The target was HIV-1 protease.

Target sequence: PQITLWQRPIVTIKIGGQLREALLNTGADDTVLEDIDLPGRWKPKLIVGIGGFVKVRQYEQVPIEIAGHKVVGTVLIGPTPSNIIGRNLMTQLGATLNF

Starting antibody Fv, with each chain numbered sequentially: VH: QVQLQQSGPELEKPGASVKISCKASGYTFTKDQVNWVKQSHGKSLEWIGLISSKNGTPSYNQKFRGKATLTVDKSSSTAYMDLLSLTSEDSAVYFCARQAVKKSREEYWGSGTPVTVSS VL: DIELTQSPAIMSASPGEKVTMTCSASSSHVFIHWYQQKSGTSPKRWIYDQRPDESGVPGRFSGSGSGNSYSLTISSVEAEDDATYYCQQAWTADYTFGSGTKVEIK

The predicted pose of the binder on its target:
């Protein structure tokens, strides 16, 4: 059986000691989460949203557990319609797309 | 305004189980997460795990898998922790602590539930 | 797992003295919070990432450090500072607490 790209699983993530649900989205380069307060240094970044640019906080080398698997990478924190796990973290999970 | 009211002290025999409650008030329970922490007499604090009040998903410290079970009851705004197969090593004060999903700097603790396991 | 080692385990101080306690982390990619616990009470988060928490923490308390080494300093202790202080790392998915430093005020 094949899994089509329009079916995107929602998974539990753990970041900064907080649990969230996020969508695994192979169409997104970046991982974007909202409503999370992380300690440490961040830098501002603009990303493209539906209504124009959205300002987010870029945190690097963030430890995050995605569906029980521990990875480390860049996380953008800011307003988003949905919490998204993008390719930057999915490559560390060893995820394999089946068409 | 935010309060976490824990159930009272427990005295149990080895091999028994105990269920500790943590009733929340003064905030929206279903948007929060509840942490559980053990403090043994003369020892430091140990993080047991946390549970999402939104969907009941727990996350455990590996040390406590099989020992502790975390649940929530949304209708009563109460978090629970079951401790199984008690031994003297489980004698401790157990705290619940609330961390808001937004603005995680706001953190409130219950007063603790002493559990004594006597032989 | 990240281990936090606090030193000293116990210290005594007189009012007005400067007190410094340390927290060593087994990994250099952590952020440290500090908790105060007075006898018979629950812990309170006291320092959030090297800065006093938003509520009522006296200015005499400060956190510092980076990498593997962190400190909590009380510039001039007062009787009300008699407590145990715990460091906590809150960066990884699982929280870790240090063993604690008990500060006794004479």
């Amino acid at each position: 059986p094949q899994i089509t790209l329009w079916q995107r699983p929602i998974v539990t993530i753990k970041i900064g000691g907080q649990l969230r649900e996020a969508l695994l989205n192979t169409g997104a380069d970046d991982t974007v989460l909202e409503d999370i307060d992380l300690p440490g240094r961040w830098k501002p970044k603009l990303i493209v949203g539906i209504g124009g640019f959205v300002k987010v906080r870029q945190y690097e080398q963030v430890p995050i557990e995605i569906a029980g698997h521990k990875v480390v990478g860049t996380v953008l924190i800011g307003p988003t319609p949905s919490n998204i796990i993008g390719r930057n973290l999915m490559t560390q999970l060893g995820a394999t797309l089946n068409f | 305004q935010v309060q976490l009211q824990q159930s009272g002290p427990e005295l149990e025999k080895p091999g028994a189980s105990v269920k500790i409650s943590c009733k929340a008030s003064g905030y929206t329970f279903t948007k929060d997460q509840v942490n559980w922490v053990k403090q043994s007499h003369g020892k430091s604090l140990e993080w047991i795990g946390l549970i999402s009040s939104k969907n009941g998903t727990p996350s455990y410290n590996q040390k406590f898998r099989g020992k502790a079970t975390l649940t929530v009851d949304k209708s009563s705004s109460t978090a629970y922790m079951d401790l199984l197969s008690l031994t003297s090593e489980d004698s401790a004060v157990y705290f619940c602590a609330r961390q808001a999903v937004k603005k995680s700097r706001e953190e409130y603790w219950g007063s603790g539930t002493p559990v004594t396991v006597s032989s | 797992d990240i281990e936090l080692t606090q030193s000293p385990a116990i210290m005594s101080a007189s009012p007005g003295e400067k007190v410094t306690m340390t927290c060593s982390a087994s990994s250099s990619h952590v952020f440290i919070h500090w908790y105060q616990q007075k006898s018979g009470t629950s812990p309170k988060r006291w320092i959030y990432d090297q800065r006093p928490d938003e509520s009522g923490v006296p200015g005499r308390f400060s956190g510092s450090g980076s990498g593997n080494s962190y400190s909590l300093t009380i510039s001039s202790v007062e009787a009300e500072d008699d407590a145990t202080y715990y460091c906590q790392q809150a960066w990884t998915a699982d929280y870790t607490f240090g063993s604690g430093t008990k500060v006794e005020i004479k």

All structures and effects reported here came from computational prediction rather than measurement.

## Mutant 1

Heavy V101E (CDR-H3) and light A90L (CDR-L3) together gave a predicted gain. E101 kept valine's backbone hydrogen bond to target R20 and added packing and a salt bridge with that arginine. Where alanine had only grazed target G16, the longer leucine packed against the G16–G17 loop. Elsewhere, heavy Q33 gained a hydrogen bond to the target G17 backbone, while heavy N55 lost one to target E21. Either mutation could have helped, and both entered the parent sequence.

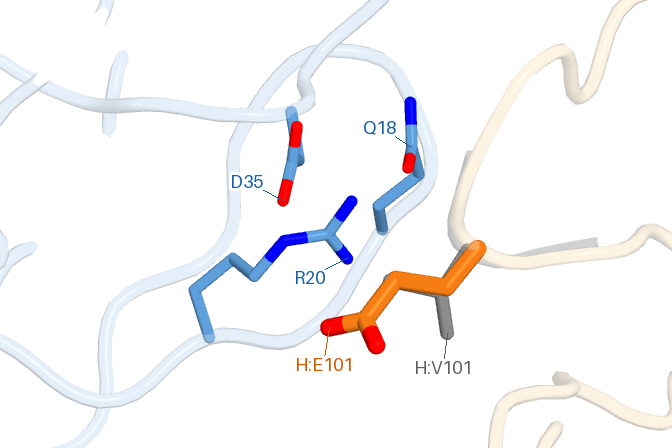
Heavy V101E is shown with the old side chain in gray, the new one in orange and target Q18, R20 and D35 in blue. Each close-up shows one of several predicted models, with close polar atoms joined by dashes; the discussion ignores those that don't recur across predictions.

## Mutant 2

Heavy Q33V, S59T and K102P caused a large predicted loss and were discarded. In the parent, Q33 had hydrogen-bonded to the backbone of target G17 and L19, S59 had hydrogen-bonded to target K14, and K102 had packed against target D35. The mutant could not be placed reliably, leaving its contacts unknown. Valine cannot form glutamine's side-chain hydrogen bonds and proline restricts a loop, but the cause remained open.

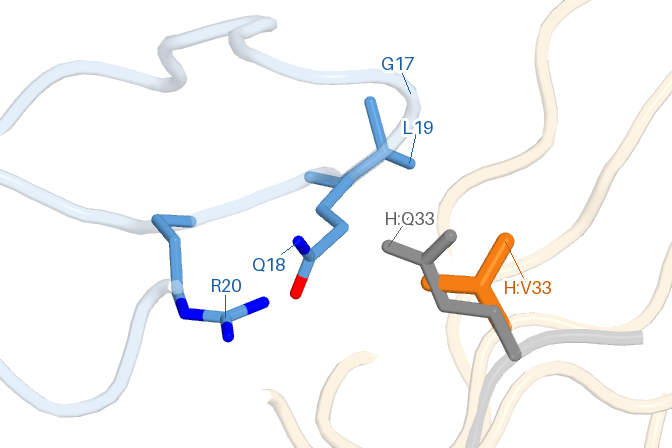
Heavy Q33V is overlaid on the parent's pose beside target G17, Q18, L19 and R20.

## Mutant 3

With heavy L50I (CDR-H2) and light Y48D (framework), the modelled interface deteriorated sharply. Isoleucine packed against target L19 as leucine had. Y48, however, had packed on target P39 and hydrogen-bonded to the target D37 backbone, whereas aspartate merely brought a negative charge close to D37. Repulsion and lost packing seemed the likelier cause, and neither mutation was kept.

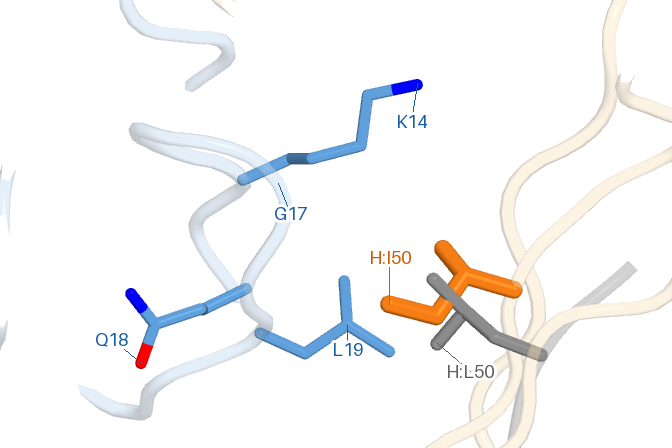
Heavy L50I is shown with target K14, G17, Q18 and L19.

## Mutant 4

Heavy S104I combined with light T92D ranked far worse and was dropped. I104 packed against target Q18 and D37, which serine had scarcely reached. Light T92 had packed against target K14, P63, I64 and E65 and formed backbone hydrogen bonds with G16 and G17. Aspartate exchanged all this for packing and a salt bridge with target K70, and light L90 also lost its hold on the glycine loop. The new contacts apparently did not compensate.

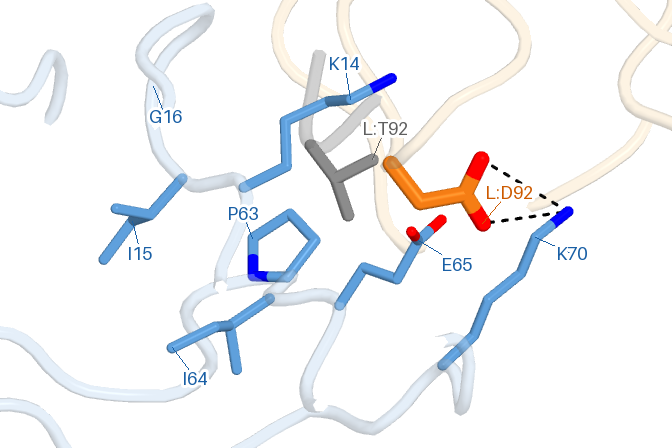
Light T92D is shown among target K14, I15, G16, P63, I64, E65 and K70.

## Mutant 5

Predicted binding was improved by light F31Y (CDR-L1), which joined the parent sequence. Both rings packed against target P39 and P63, a favorable pairing of aromatic side chain and proline. The hydroxyl made no evident new contact, and hydrogen bonds from heavy E101 to target R20 and from light Y48 to target D37 disappeared, so the contacts did not explain the gain.

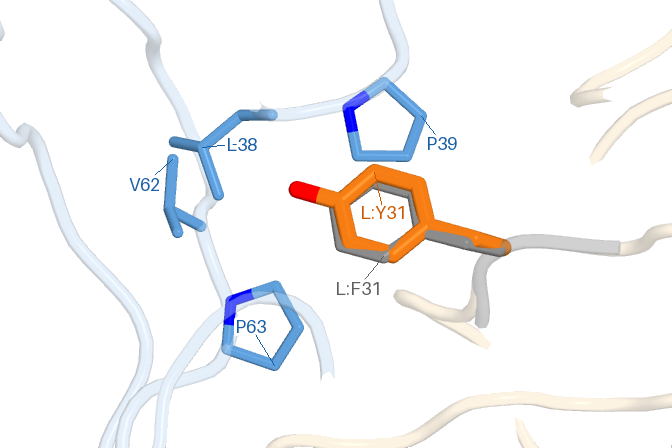
Light F31Y is shown with target L38, P39, V62 and P63.

## Mutant 6

The mutant carrying light L90S and A93T was expected to be a much weaker binder and was set aside. Serine only brushed target G17, where leucine had covered G16 and G17. T93 retained alanine's packing on target K14 and G17 and also reached Q18, while neighboring light T92 lost its backbone hydrogen bond to G16. A looser fit around the glycine loop was a plausible explanation.

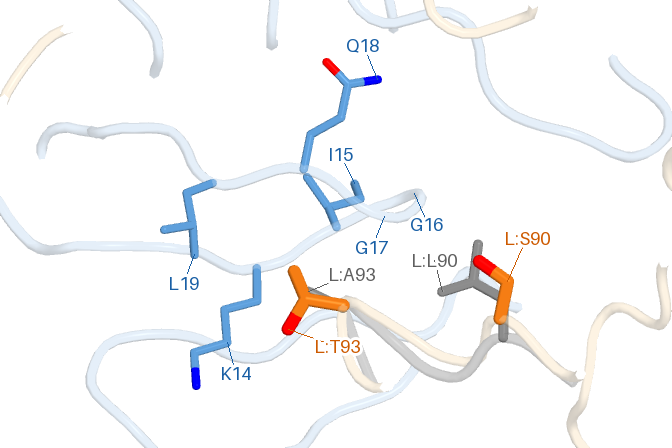
Light A93T and L90S are shown with target residues K14 through L19.

## Mutant 7

Light L90Y alone produced a predicted loss, so leucine stayed. Tyrosine still packed against target G16 and G17, but light T92 lost its backbone hydrogen bond to G16, light D49 its bond to target G40, and light H29 its packing on target V72. The larger ring may have shifted the surrounding contacts.

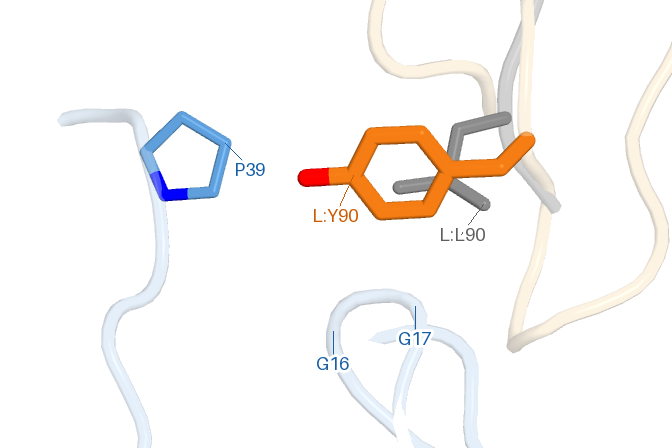
Light L90Y is shown with target G16, G17 and P39.

## Mutant 8

Light A93S ranked worse than the parent and was not retained. Serine packed against target K14 and G17 just as alanine had, so the contacts offered no explanation. Enclosing a hydroxyl without a bonding partner may have carried a cost, which could also have applied to the earlier threonine.

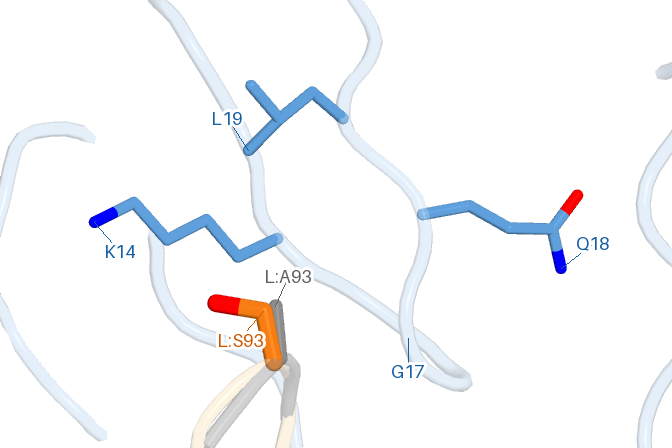
Light A93S is shown with target K14, G17, Q18 and L19.

## Mutant 9

Light T92I left predicted binding essentially unchanged, and the parent kept threonine. Isoleucine preserved the packing and the backbone hydrogen bonds to target G16 and G17 and also reached target K70, while light H29 and W91 lost contact with target V72. The threonine hydroxyl thus appeared dispensable.

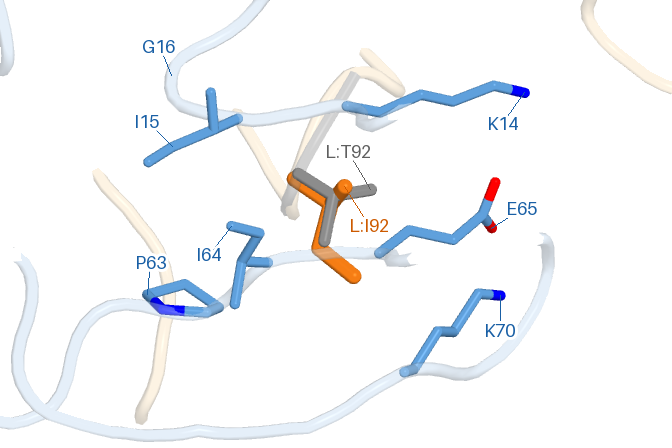
Light T92I is shown among target K14, I15, G16, P63, I64, E65 and K70.

## Mutant 10

Light D49N (CDR-L2) and D94T (CDR-L3) greatly reduced predicted binding and were both rejected. N49 still packed on target P39, but hydrogen-bonded to the backbone of P39 instead of G40. D94 had formed a salt bridge with target K70, despite lying near the like-charged E65, whereas threonine made no lasting contact. Each mutation removed a negative charge, and their effects could not be separated.

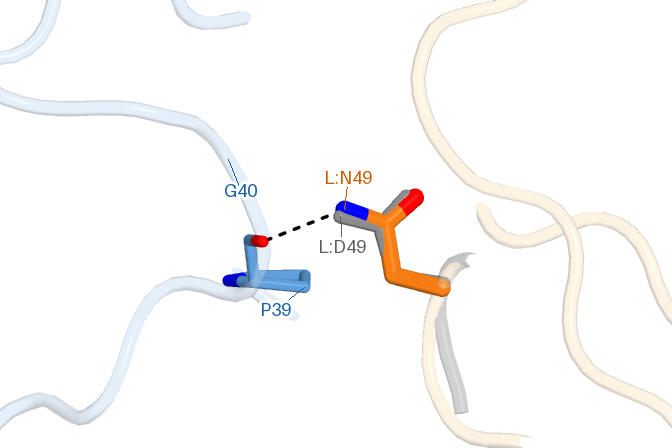
Light D49N is shown with target P39 and G40.

## Mutant 11

Light H29F (CDR-L1) ranked about level with the parent and was not adopted. Phenylalanine packed against target Q61 and V72 as histidine had, suggesting that this contact did not depend on the polar atoms of the ring.

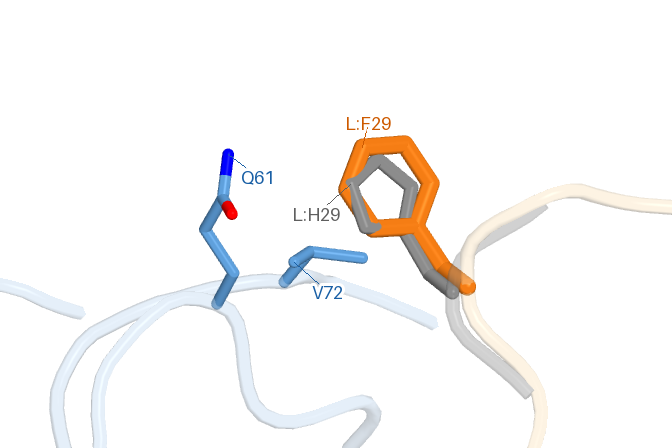
Light H29F is shown with target Q61 and V72.

## Mutant 12

The modelled interface deteriorated with heavy S59T and light D94S, leaving the parent sequence unchanged. T59 kept serine's hydrogen bond to target K14 but no longer packed on target L19. S94, like the earlier threonine, gave up the salt bridge with target K70 and found no stable replacement. Either change could have accounted for the loss.

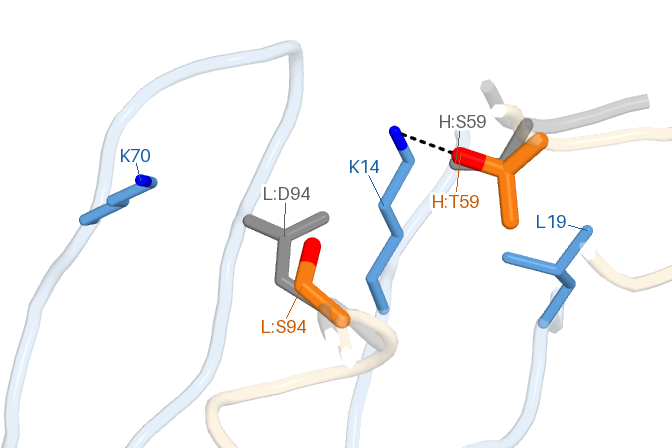
Heavy S59T and light D94S are shown with target K14, L19 and K70.

## Mutant 13

Light Y31N, T92R and Y95W together gave a predicted loss and were not carried forward. N31 kept contact with target P39 but not P63. R92 preserved threonine's contacts but placed a positive charge beside target K70. Y95 had packed on target G17 and hydrogen-bonded to its backbone, while tryptophan made no persistent contact. Each mutation therefore had a plausible cost.

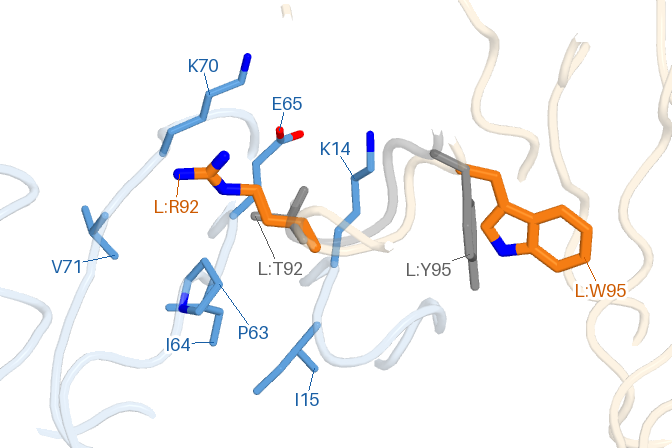
Light T92R and Y95W are shown with target K14, I15, P63, I64, E65, K70 and V71.

## Mutant 14

Heavy R105K (CDR-H3) had no appreciable effect on predicted binding, and arginine remained. Although R105 had formed a salt bridge with target D37 in the starting design, it made only marginal contact in the parent. Lysine made no sustained contact, so little appeared to be at stake.

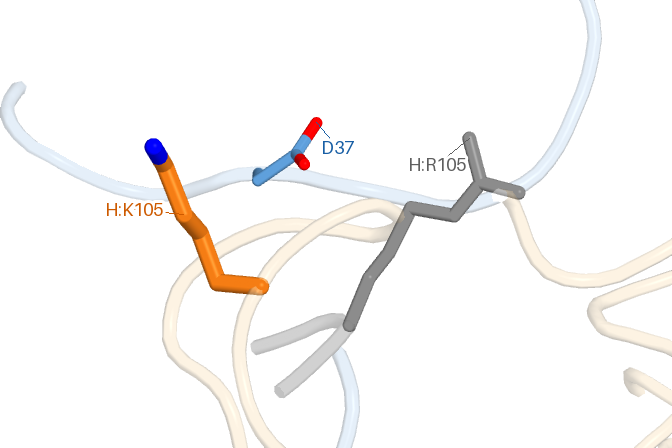
Heavy R105K is shown with target D37.

## Mutant 15

Heavy K103R and S104G with light T92S ranked better, and all three entered the parent sequence. Neither heavy position held a stable target contact before or after. The smaller S92 kept the backbone hydrogen bonds to target G16 and G17 and the packing on K14 and I64, but released P63 and E65.

New packing appeared between heavy E101 and target G16, heavy K102 and target D37, and light W91 and target I64. Losses included the light D94 salt bridge with target K70 and the light Y95 hydrogen bond to G17. Serine may have let the loops settle differently, although the heavy mutations could also have altered the shape of CDR-H3.

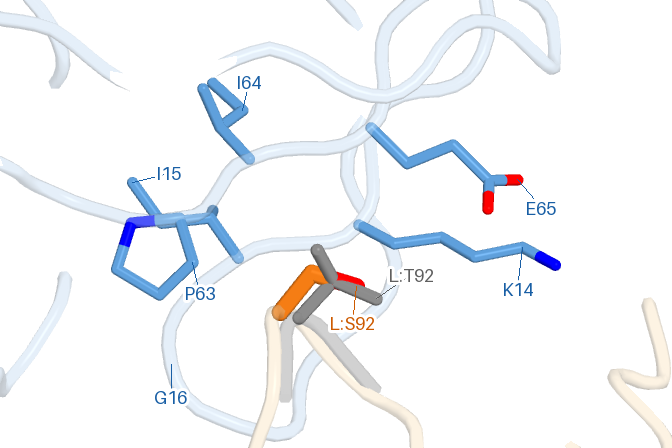
Light T92S is shown among target K14, I15, G16, P63, I64 and E65.

## Mutant 16

Predicted binding was reduced by light H29Y and S92T, and neither was kept. Y29 added target Q61 to histidine's contact with V72. Threonine regained packing on target P63 and E65, and the light D94 salt bridge with K70 returned, but heavy E101 lost G16 and light W91 lost I64. This partial reversal of the preceding changes hinted at a preference for serine, though a cost from Y29 was not excluded.

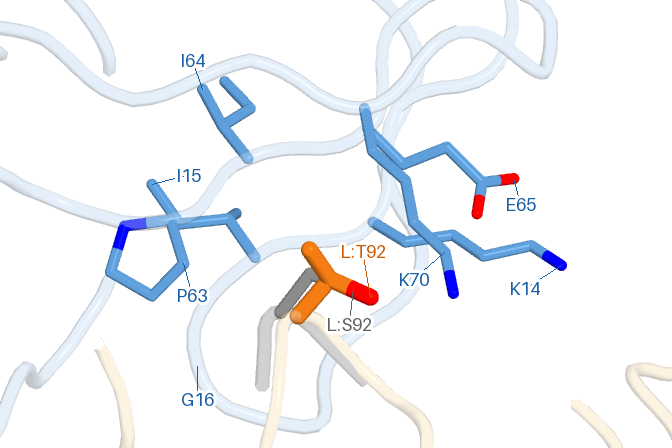
Light S92T is shown among target K14, I15, G16, P63, I64, E65 and K70.

## Final design and target preferences

Mutant 15 was the best design, ranking far better than the start with a confidently predicted interface. It carried heavy V101E, K103R and S104G and light F31Y, A90L and T92S.

Final sequence: VH: QVQLQQSGPELEKPGASVKISCKASGYTFTKDQVNWVKQSHGKSLEWIGLISSKNGTPSYNQKFRGKATLTVDKSSSTAYMDLLSLTSEDSAVYFCARQAEKRGREEYWGSGTPVTVSS VL: DIELTQSPAIMSASPGEKVTMTCSASSSHVYIHWYQQKSGTSPKRWIYDQRPDESGVPGRFSGSGSGNSYSLTISSVEAEDDATYYCQQLWSADYTFGSGTKVEIK

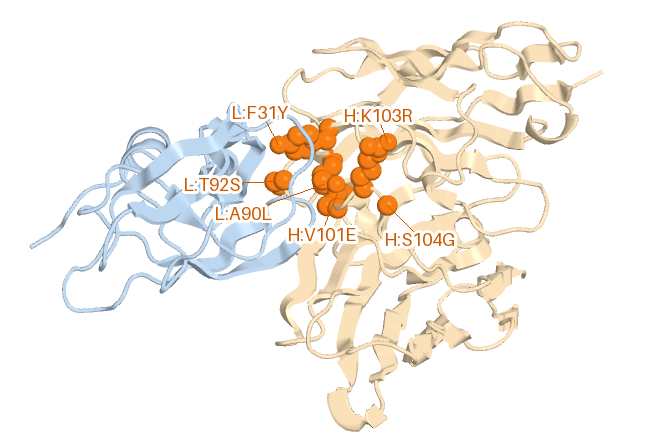
The final complex is shown with the target in pale blue, the binder in pale orange and side chains differing from the start as orange spheres.

The predictions favored a close fit of CDR-L3 around the target G16–G17 loop: leucine at light 90, alanine at 93, and a small, uncharged residue at 92 that preserved the backbone hydrogen bonds. Aromatic side chains suited the neighboring surface, with light Y31 on target P39 and P63, Y48 on P39, and W91 on P63, I64 and K70. Light D49 hydrogen-bonded to target G40. On the heavy chain, Q33 and S59 supplied hydrogen bonds around target K14–L19, L50 and T57 packed on L19, and E101 ended up against G16.

The clearest changes to avoid were tyrosine at light 90 and serine at light 93, each a predicted loss on its own. Combined mutants also argued, less directly, against charge at light 92, an acid near target D37 at light 48, and replacing heavy S59 or light D94. Extra contacts or a new salt bridge did not by themselves ensure a predicted gain.